# Nanobody substitutions against a bacterial DUF309 domain-containing protein

Target sequence: MSAPVPTTDPGFPAQWLELAEGICERFYEEFPDHDERYGERGRAYCAHDNAYLVAWLVDALGLAGHASFARNVSWLRGLLEARNFPMEAFRRNLTLVGDAVTRVRPDDAETIARLVAAAGES

Starting nanobody, numbered sequentially along the chain: QVQLVESGGGLVQVGGSLRLSCVVSGSKPLGLEMGWYRQAPGKRREMVADIDFLGSTKYAGSVKGRFTISRDNAKKTSYLQMNNVKPEDTGVYYCRLEYRDDYWGQGTQVTVSS

Folding the sequences together gives this model.
Amino acid sequence: MSAPVPTTDPGFPAQWLELAEGICERFYEEFPDHDERYGERGRAYCAHDNAYLVAWLVDALGLAGHASFARNVSWLRGLLEARNFPMEAFRRNLTLVGDAVTRVRPDDAETIARLVAAAGES
Amino acid sequence: QVQLVESGGGLVQVGGSLRLSCVVSGSKPLGLEMGWYRQAPGKRREMVADIDFLGSTKYAGSVKGRFTISRDNAKKTSYLQMNNVKPEDTGVYYCRLEYRDDYWGQGTQVTVSS
């Protein structure tokens, strides 16, 4: 049993937070130098950002519409790029988000792949 | 753009209570941490309370046990419940949102009177 969702997190189902945790575990396996570069705060941003990325992708599969994911990602990319976050790592992170959401939404796999690819264009 | 709008400030009697609110607006309001700082006349701005997006809190020693910070991510709002206020709590209270940068509200005056 996972820990209960914090009482101050009404916008994130526990499932999205669990997906974000898994994305970050995989991300840091692939980019272990980021622990030294960004420290504990970097892992906190990873969890925060990936909870939103998961939520944004799920929303785009529903009422928010497909274009919404790329718009939200573009905003986040601009913010990270201005702070010299490596874009190769960001693009890989987007792929991990797509993989994670596909595991819980397998019928949407083709659409997810298209949305992730579109969001990853510079 | 991210905007922070504070409300709930005003005049409160010693020993009384006041609840401050801060609503974060903007198309994509991300916030790892939300918090409240205050500045009394002639003093530096100081941290009062801080809360991360998972609900973990920190407090200045001078307010611990009297003030409570909370956060509602769906409403993009933080709250500062101020109980048993003292004259030393008088000042301008600023909402803070942190996500790789600091974002600040314009501040709300809290005045504790006898």

All structures and binding outcomes here are computed predictions, untested by experiment.

## R100->Y

What affinity change is expected from R100->Y in the binder's CDR3?

An increase. Tyrosine keeps arginine's backbone hydrogen bond to target Y45 and its packing against Y45, L79, L80 and R83, while the salt bridge to D49 becomes a hydrogen bond. A neutral ring probably suits these leucines and the positive R83 better. This candidate becomes the reference.

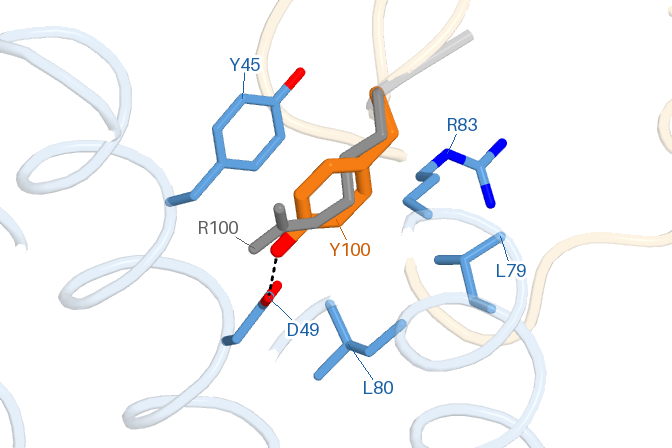
R100->Y beside target Y45, D49, L79, L80 and R83, with the old side chain gray, the new one orange and target residues blue. Dashes in these pictures mark polar contacts in a single prediction; the description keeps to bonds found in a majority of the models.

## S27->R + L32->I + F53->W + Y100->F

In the model, does S27->R + L32->I + F53->W + Y100->F tighten or loosen the complex?

It loosens it greatly, and the pose shifts. Lacking a hydroxyl, F100 loses the hydrogen bond to target D49, and it also leaves L79. In CDR1, I32 gives up target A44, while W53 in CDR2 finds new packing. No single substitution can be blamed, and none is kept.

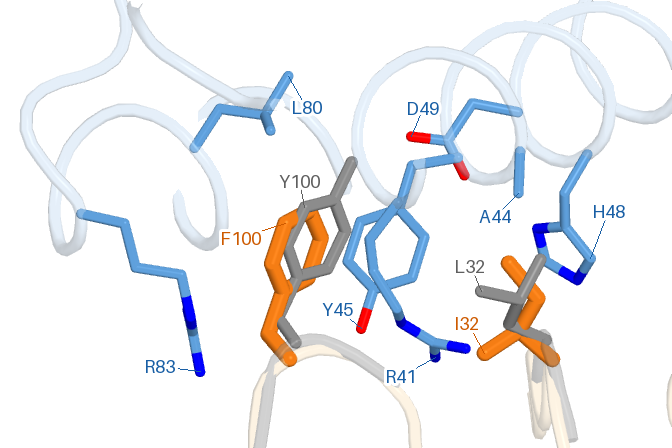
Y100->F and L32->I near target A44, Y45, H48 and D49.

## L32->N

Is L32->N predicted to bind better than the reference?

No, it underperforms and is dropped. Leucine packs against target A44, Y45 and H48; asparagine loses H48, and the pose moves. A polar amide seems a poor replacement for a hydrocarbon against these rings.

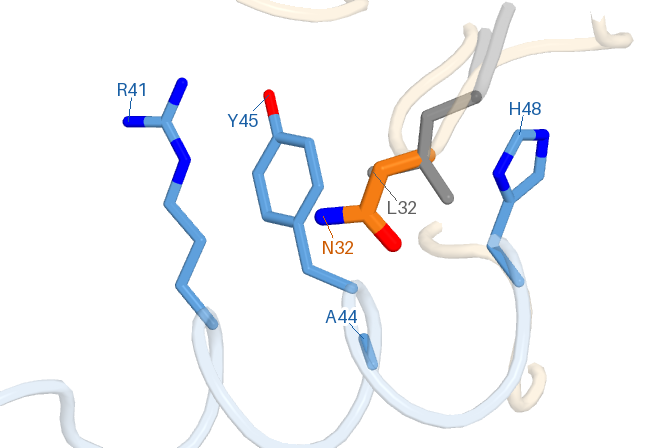
L32->N beside target R41, A44, Y45 and H48.

## G31->S + L32->Q + E98->N + Y100->D

How does G31->S + L32->Q + E98->N + Y100->D affect predicted binding?

Very negatively. The binder adopts a different pose, N98 lacks glutamate's bonds to target R41 and Y45, and D100 leaves tyrosine's site for target A3 and W75. Aspartate may be unwelcome beside the target's acidic D49, though its effect is not isolated. The reference stands.

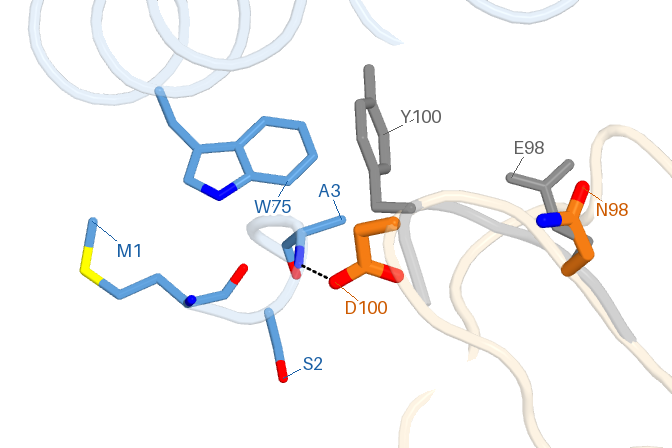
Y100->D and E98->N, with the old binder laid onto the new pose, near target M1, S2, A3 and W75.

## L32->I

Does L32->I alone gain or lose modelled affinity?

Neither; affinity is roughly conserved, and leucine stays. Isoleucine loses target A44 but still covers Y45 and H48. Together with the asparagine result, this suggests that nonpolar contact with those rings matters more than reaching A44.

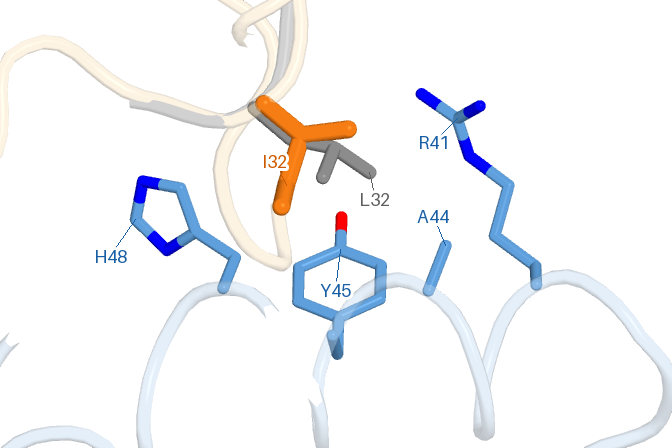
L32->I beside target R41, A44, Y45 and H48.

## D101->S

Is D101->S expected to bind less or more avidly than the reference?

About equally, so aspartate remains. Its salt bridge from CDR3 to target R83 becomes a serine hydrogen bond, suggesting that a neutral polar partner suffices here.

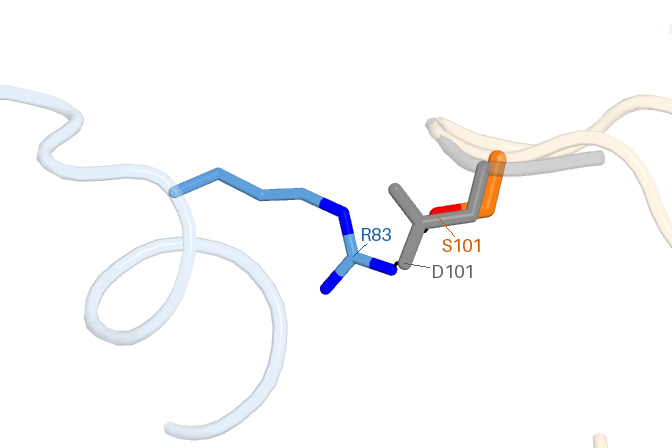
D101->S beside target R83.

## K28->P + P29->V + E33->V + M34->V

What affinity change is predicted for K28->P + P29->V + E33->V + M34->V in CDR1?

An increase, making this the new reference. P28 still packs against target W56 and W75, although lysine's hydrogen bond to N72 disappears. V29 inherits proline's contacts with target H48, Y52 and W75. V33 gives up the salt bridge to target R41, and position 34 remains outside the interface.

Binder S27 now packs against target W75, and binder L32 reaches target R41. Moving the rigid proline may fit the loop better to this aromatic surface, but the credit belongs to the whole set.

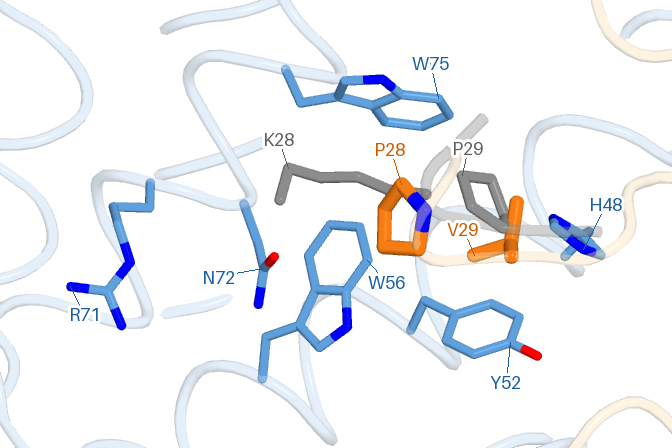
P29->V and K28->P near target H48, Y52, W56, N72 and W75.

## P28->V + V29->L + Y100->L + D101->T

Does P28->V + V29->L + Y100->L + D101->T tighten or loosen the modelled complex?

It loosens it severely and is discarded. The model cannot place the binder reliably, so new contacts are unknown. The set disturbs both CDR1's aromatic-facing residues and CDR3's bonds to target D49 and R83.

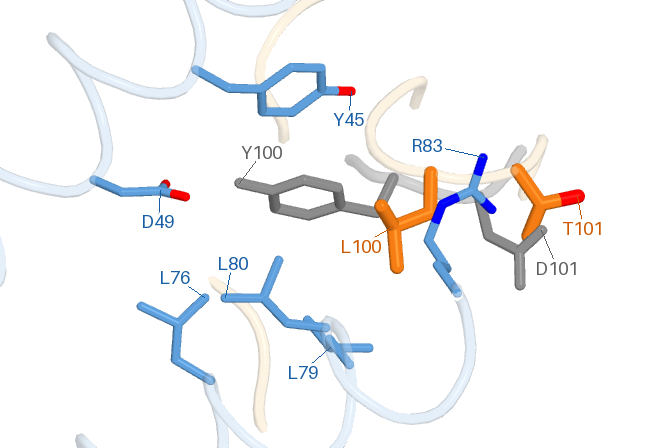
Y100->L and D101->T laid onto the earlier design's pose, near target Y45, D49, L80 and R83.

## P28->K + V29->I + V34->M + Y100->R

Does P28->K + V29->I + V34->M + Y100->R outperform the reference in predicted binding?

No, it falls far short and is set aside. K28 recovers its hydrogen bond to target N72, and R100 its salt bridge to D49, but tyrosine's backbone bond to target R83 is lost. The result agrees with the earlier preference for Y100, without isolating it.

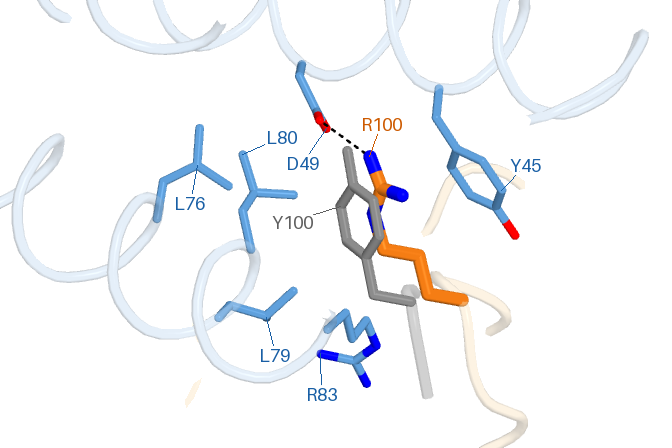
Y100->R beside target Y45, D49, L80 and R83.

## G26->Q + V29->I + L54->M + E98->R

What is the modelled effect of G26->Q + V29->I + L54->M + E98->R on binding?

Strongly negative, leaving the reference unchanged. I29 trades target H48 for W56, while Q26, M54 and R98 make no lasting contact. Replacing E98 removes its bonds to target R41 and Y45, and charge repulsion from R41 may contribute.

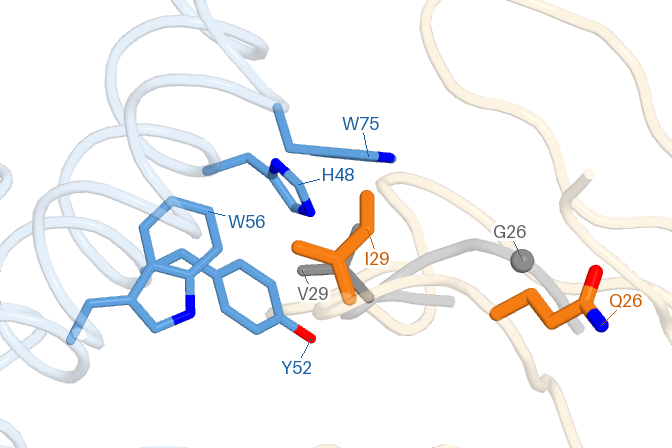
V29->I and G26->Q near target H48, Y52, W56 and W75.

## L32->E + I51->R + G55->T + Y99->I

Does L32->E + I51->R + G55->T + Y99->I gain or lose computed affinity?

It loses a great deal and is dropped. Binder Y99 packs against target Y45, H48, D49, W75 and L79 and hydrogen-bonds to D49; isoleucine retains only W75. E32 puts charge in a position that seems to favor hydrocarbon. A new salt bridge from R51 to target D9 apparently cannot compensate.

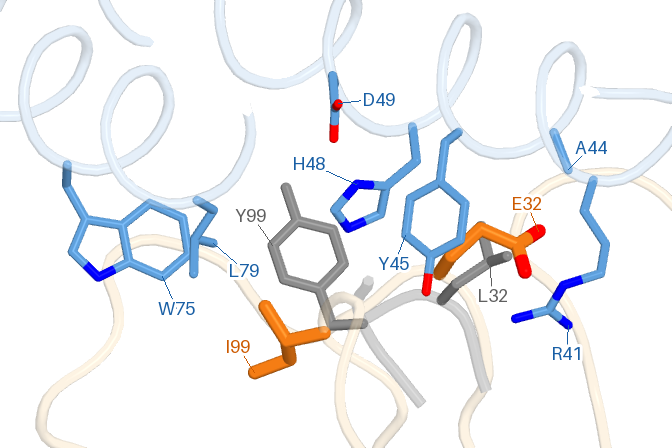
Y99->I and L32->E near target Y45, H48, D49, W75 and L79.

## G31->H

Is G31->H in CDR1 predicted to bind less or more avidly?

Far less avidly, so glycine stays. Both residues only graze target H48, but binder S27 loses target W75 and binder L32 loses target R41. The loop may depend on glycine's small size or backbone freedom.

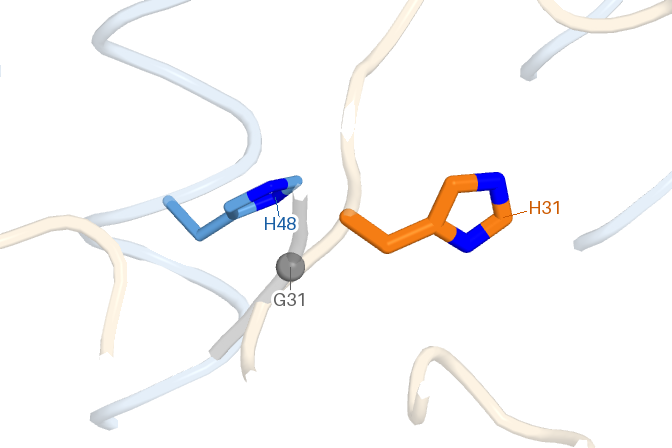
G31->H beside target H48.

## S27->T + G31->L + G55->M + Y100->L

How is affinity expected to change with S27->T + G31->L + G55->M + Y100->L?

It decreases sharply, and the reference holds. L100 loses tyrosine's contacts with target D49 and L80. L31 reaches target W75, but binder V29 leaves both that residue and target H48. Either loop could be responsible.

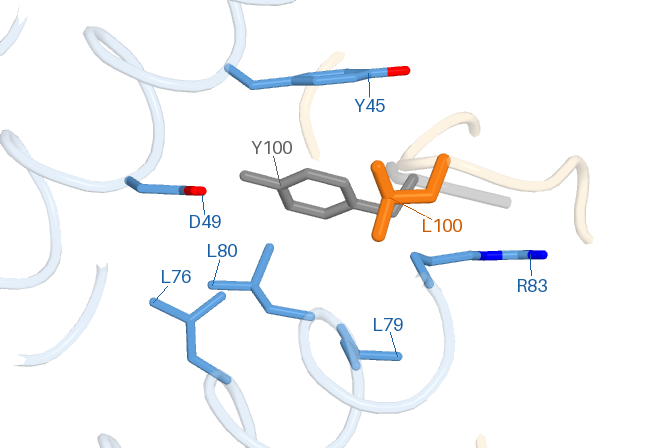
Y100->L beside target Y45, D49, L80 and R83.

## G31->E

In the model, does G31->E tighten or loosen the complex?

It loosens it greatly and is not kept. Glutamate also just brushes target H48, and binder L30 even gains backbone hydrogen bonds, so contacts do not explain the loss. With histidine also faring badly, a need for glycine itself looks plausible.

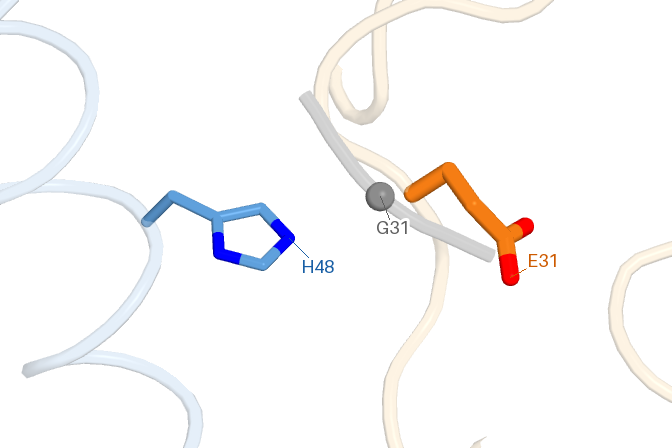
G31->E beside target H48.

## V29->K + L54->F + G55->D + Y100->W

Is V29->K + L54->F + G55->D + Y100->W expected to bind better than the reference?

No, far worse, and it is discarded. Yet W100 keeps a hydrogen bond to target D49 and extends to Y38 and F85, while K29 forms a salt bridge with D49. These richer contacts do not explain the outcome, though placing lysine's charge among aromatic rings may be costly.

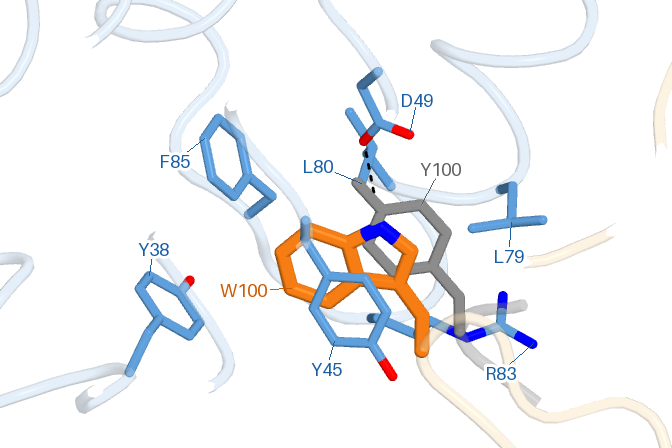
Y100->W near target Y38, Y45, D49, L80, R83 and F85.

## E98->L

What is the predicted effect of E98->L on binding?

Negative. Leucine only skims target R41 and Y45, where glutamate makes a salt bridge and a hydrogen bond. This CDR3 position appears to need polar pairing, and E98 is retained.

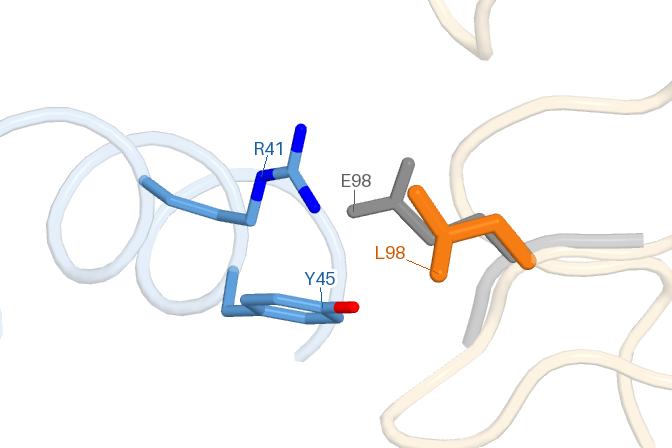
E98->L beside target R41 and Y45.

## I51->S + F53->I + Y99->W + D101->S

Does I51->S + F53->I + Y99->W + D101->S gain or lose predicted affinity?

It loses heavily, yields no dependable pose and is dropped. D101->S was tolerated on an earlier reference, so suspicion leans toward the others, including those replacing F53, which packs against target F12 and H48, and the well-connected Y99.

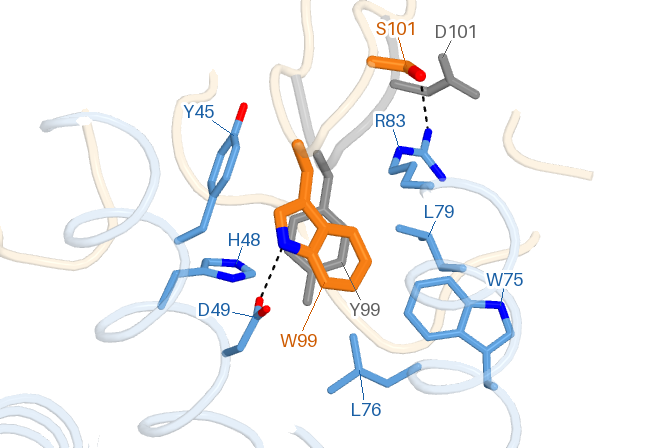
Y99->W and D101->S near target Y45, H48, D49, W75 and R83.

## V33->Q

Does the model have V33->Q binding less or more avidly?

Less avidly, so valine stays. Neither side chain does more than graze target R41, but binder L32 loses that residue and binder F53 loses target F12. Valine may help indirectly by positioning its neighbors.

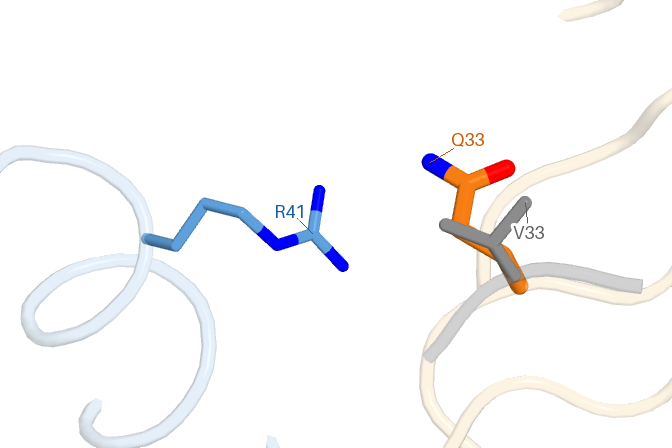
V33->Q beside target R41.

## L32->M + I51->T + E98->D + Y99->S

What affinity change is computed for L32->M + I51->T + E98->D + Y99->S?

A large decrease, with a shifted pose, so the reference stands. D98 preserves the bonds to target R41 and Y45, and M32 keeps most of leucine's packing. S99 loses nearly all of tyrosine's contacts, making it the likeliest cause, though an unproven one.

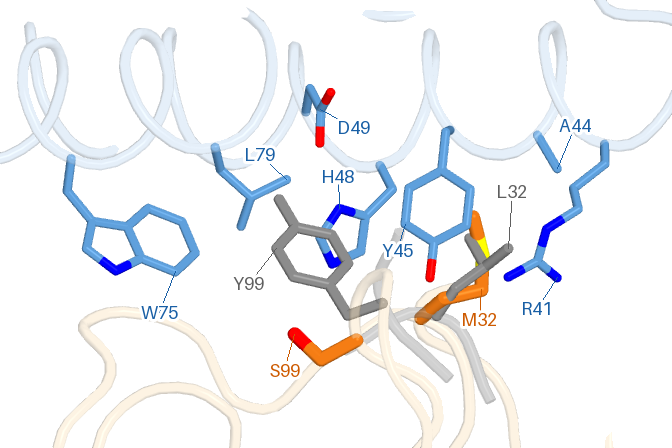
Y99->S and L32->M near target Y45, H48, D49, W75 and L79.

## The best design and what the target favors

The best design carries R100->Y + K28->P + P29->V + E33->V + M34->V. It is predicted to bind far better than the start, with a confidently modelled interface.

Final sequence: QVQLVESGGGLVQVGGSLRLSCVVSGSPVLGLVVGWYRQAPGKRREMVADIDFLGSTKYAGSVKGRFTISRDNAKKTSYLQMNNVKPEDTGVYYCRLEYYDDYWGQGTQVTVSS

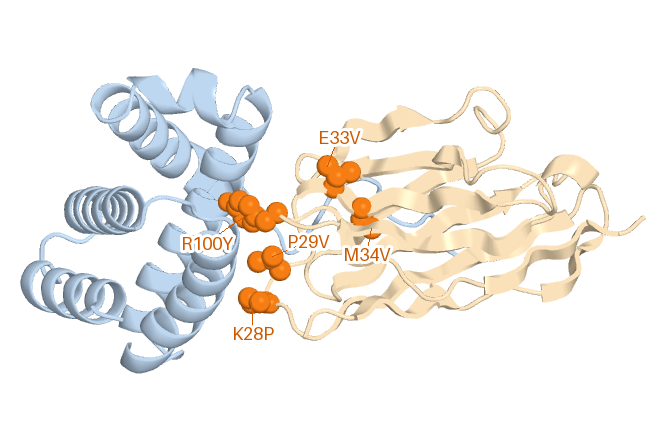
The final complex, with the target pale blue, the binder pale orange and side chains differing from the start as orange spheres.

The predictions favor tyrosines at binder positions 99 and 100, whose rings together cover target Y45, H48, W75, L79 and L80 while both hydrogen-bond to D49. Beside them, they favor acidic E98 facing target R41 and Y45. Position 101 accepts aspartate or serine opposite target R83.

In CDR1, they favor compact, nonpolar P28 and V29 against the target's H48, Y52, W56 and W75, supported only as a set with V33 and V34. Position 32 suits leucine or isoleucine against target Y45 and H48. In CDR2, F53 covers target F12 and H48, though it was never varied alone.

The predictions argue against replacing binder G31, putting polar amides at 32 or 33, or making 98 hydrophobic. Every candidate that replaced Y99 or Y100 also fared far worse, always alongside other substitutions. Extra salt bridges or broader packing do not by themselves signal better predicted binding.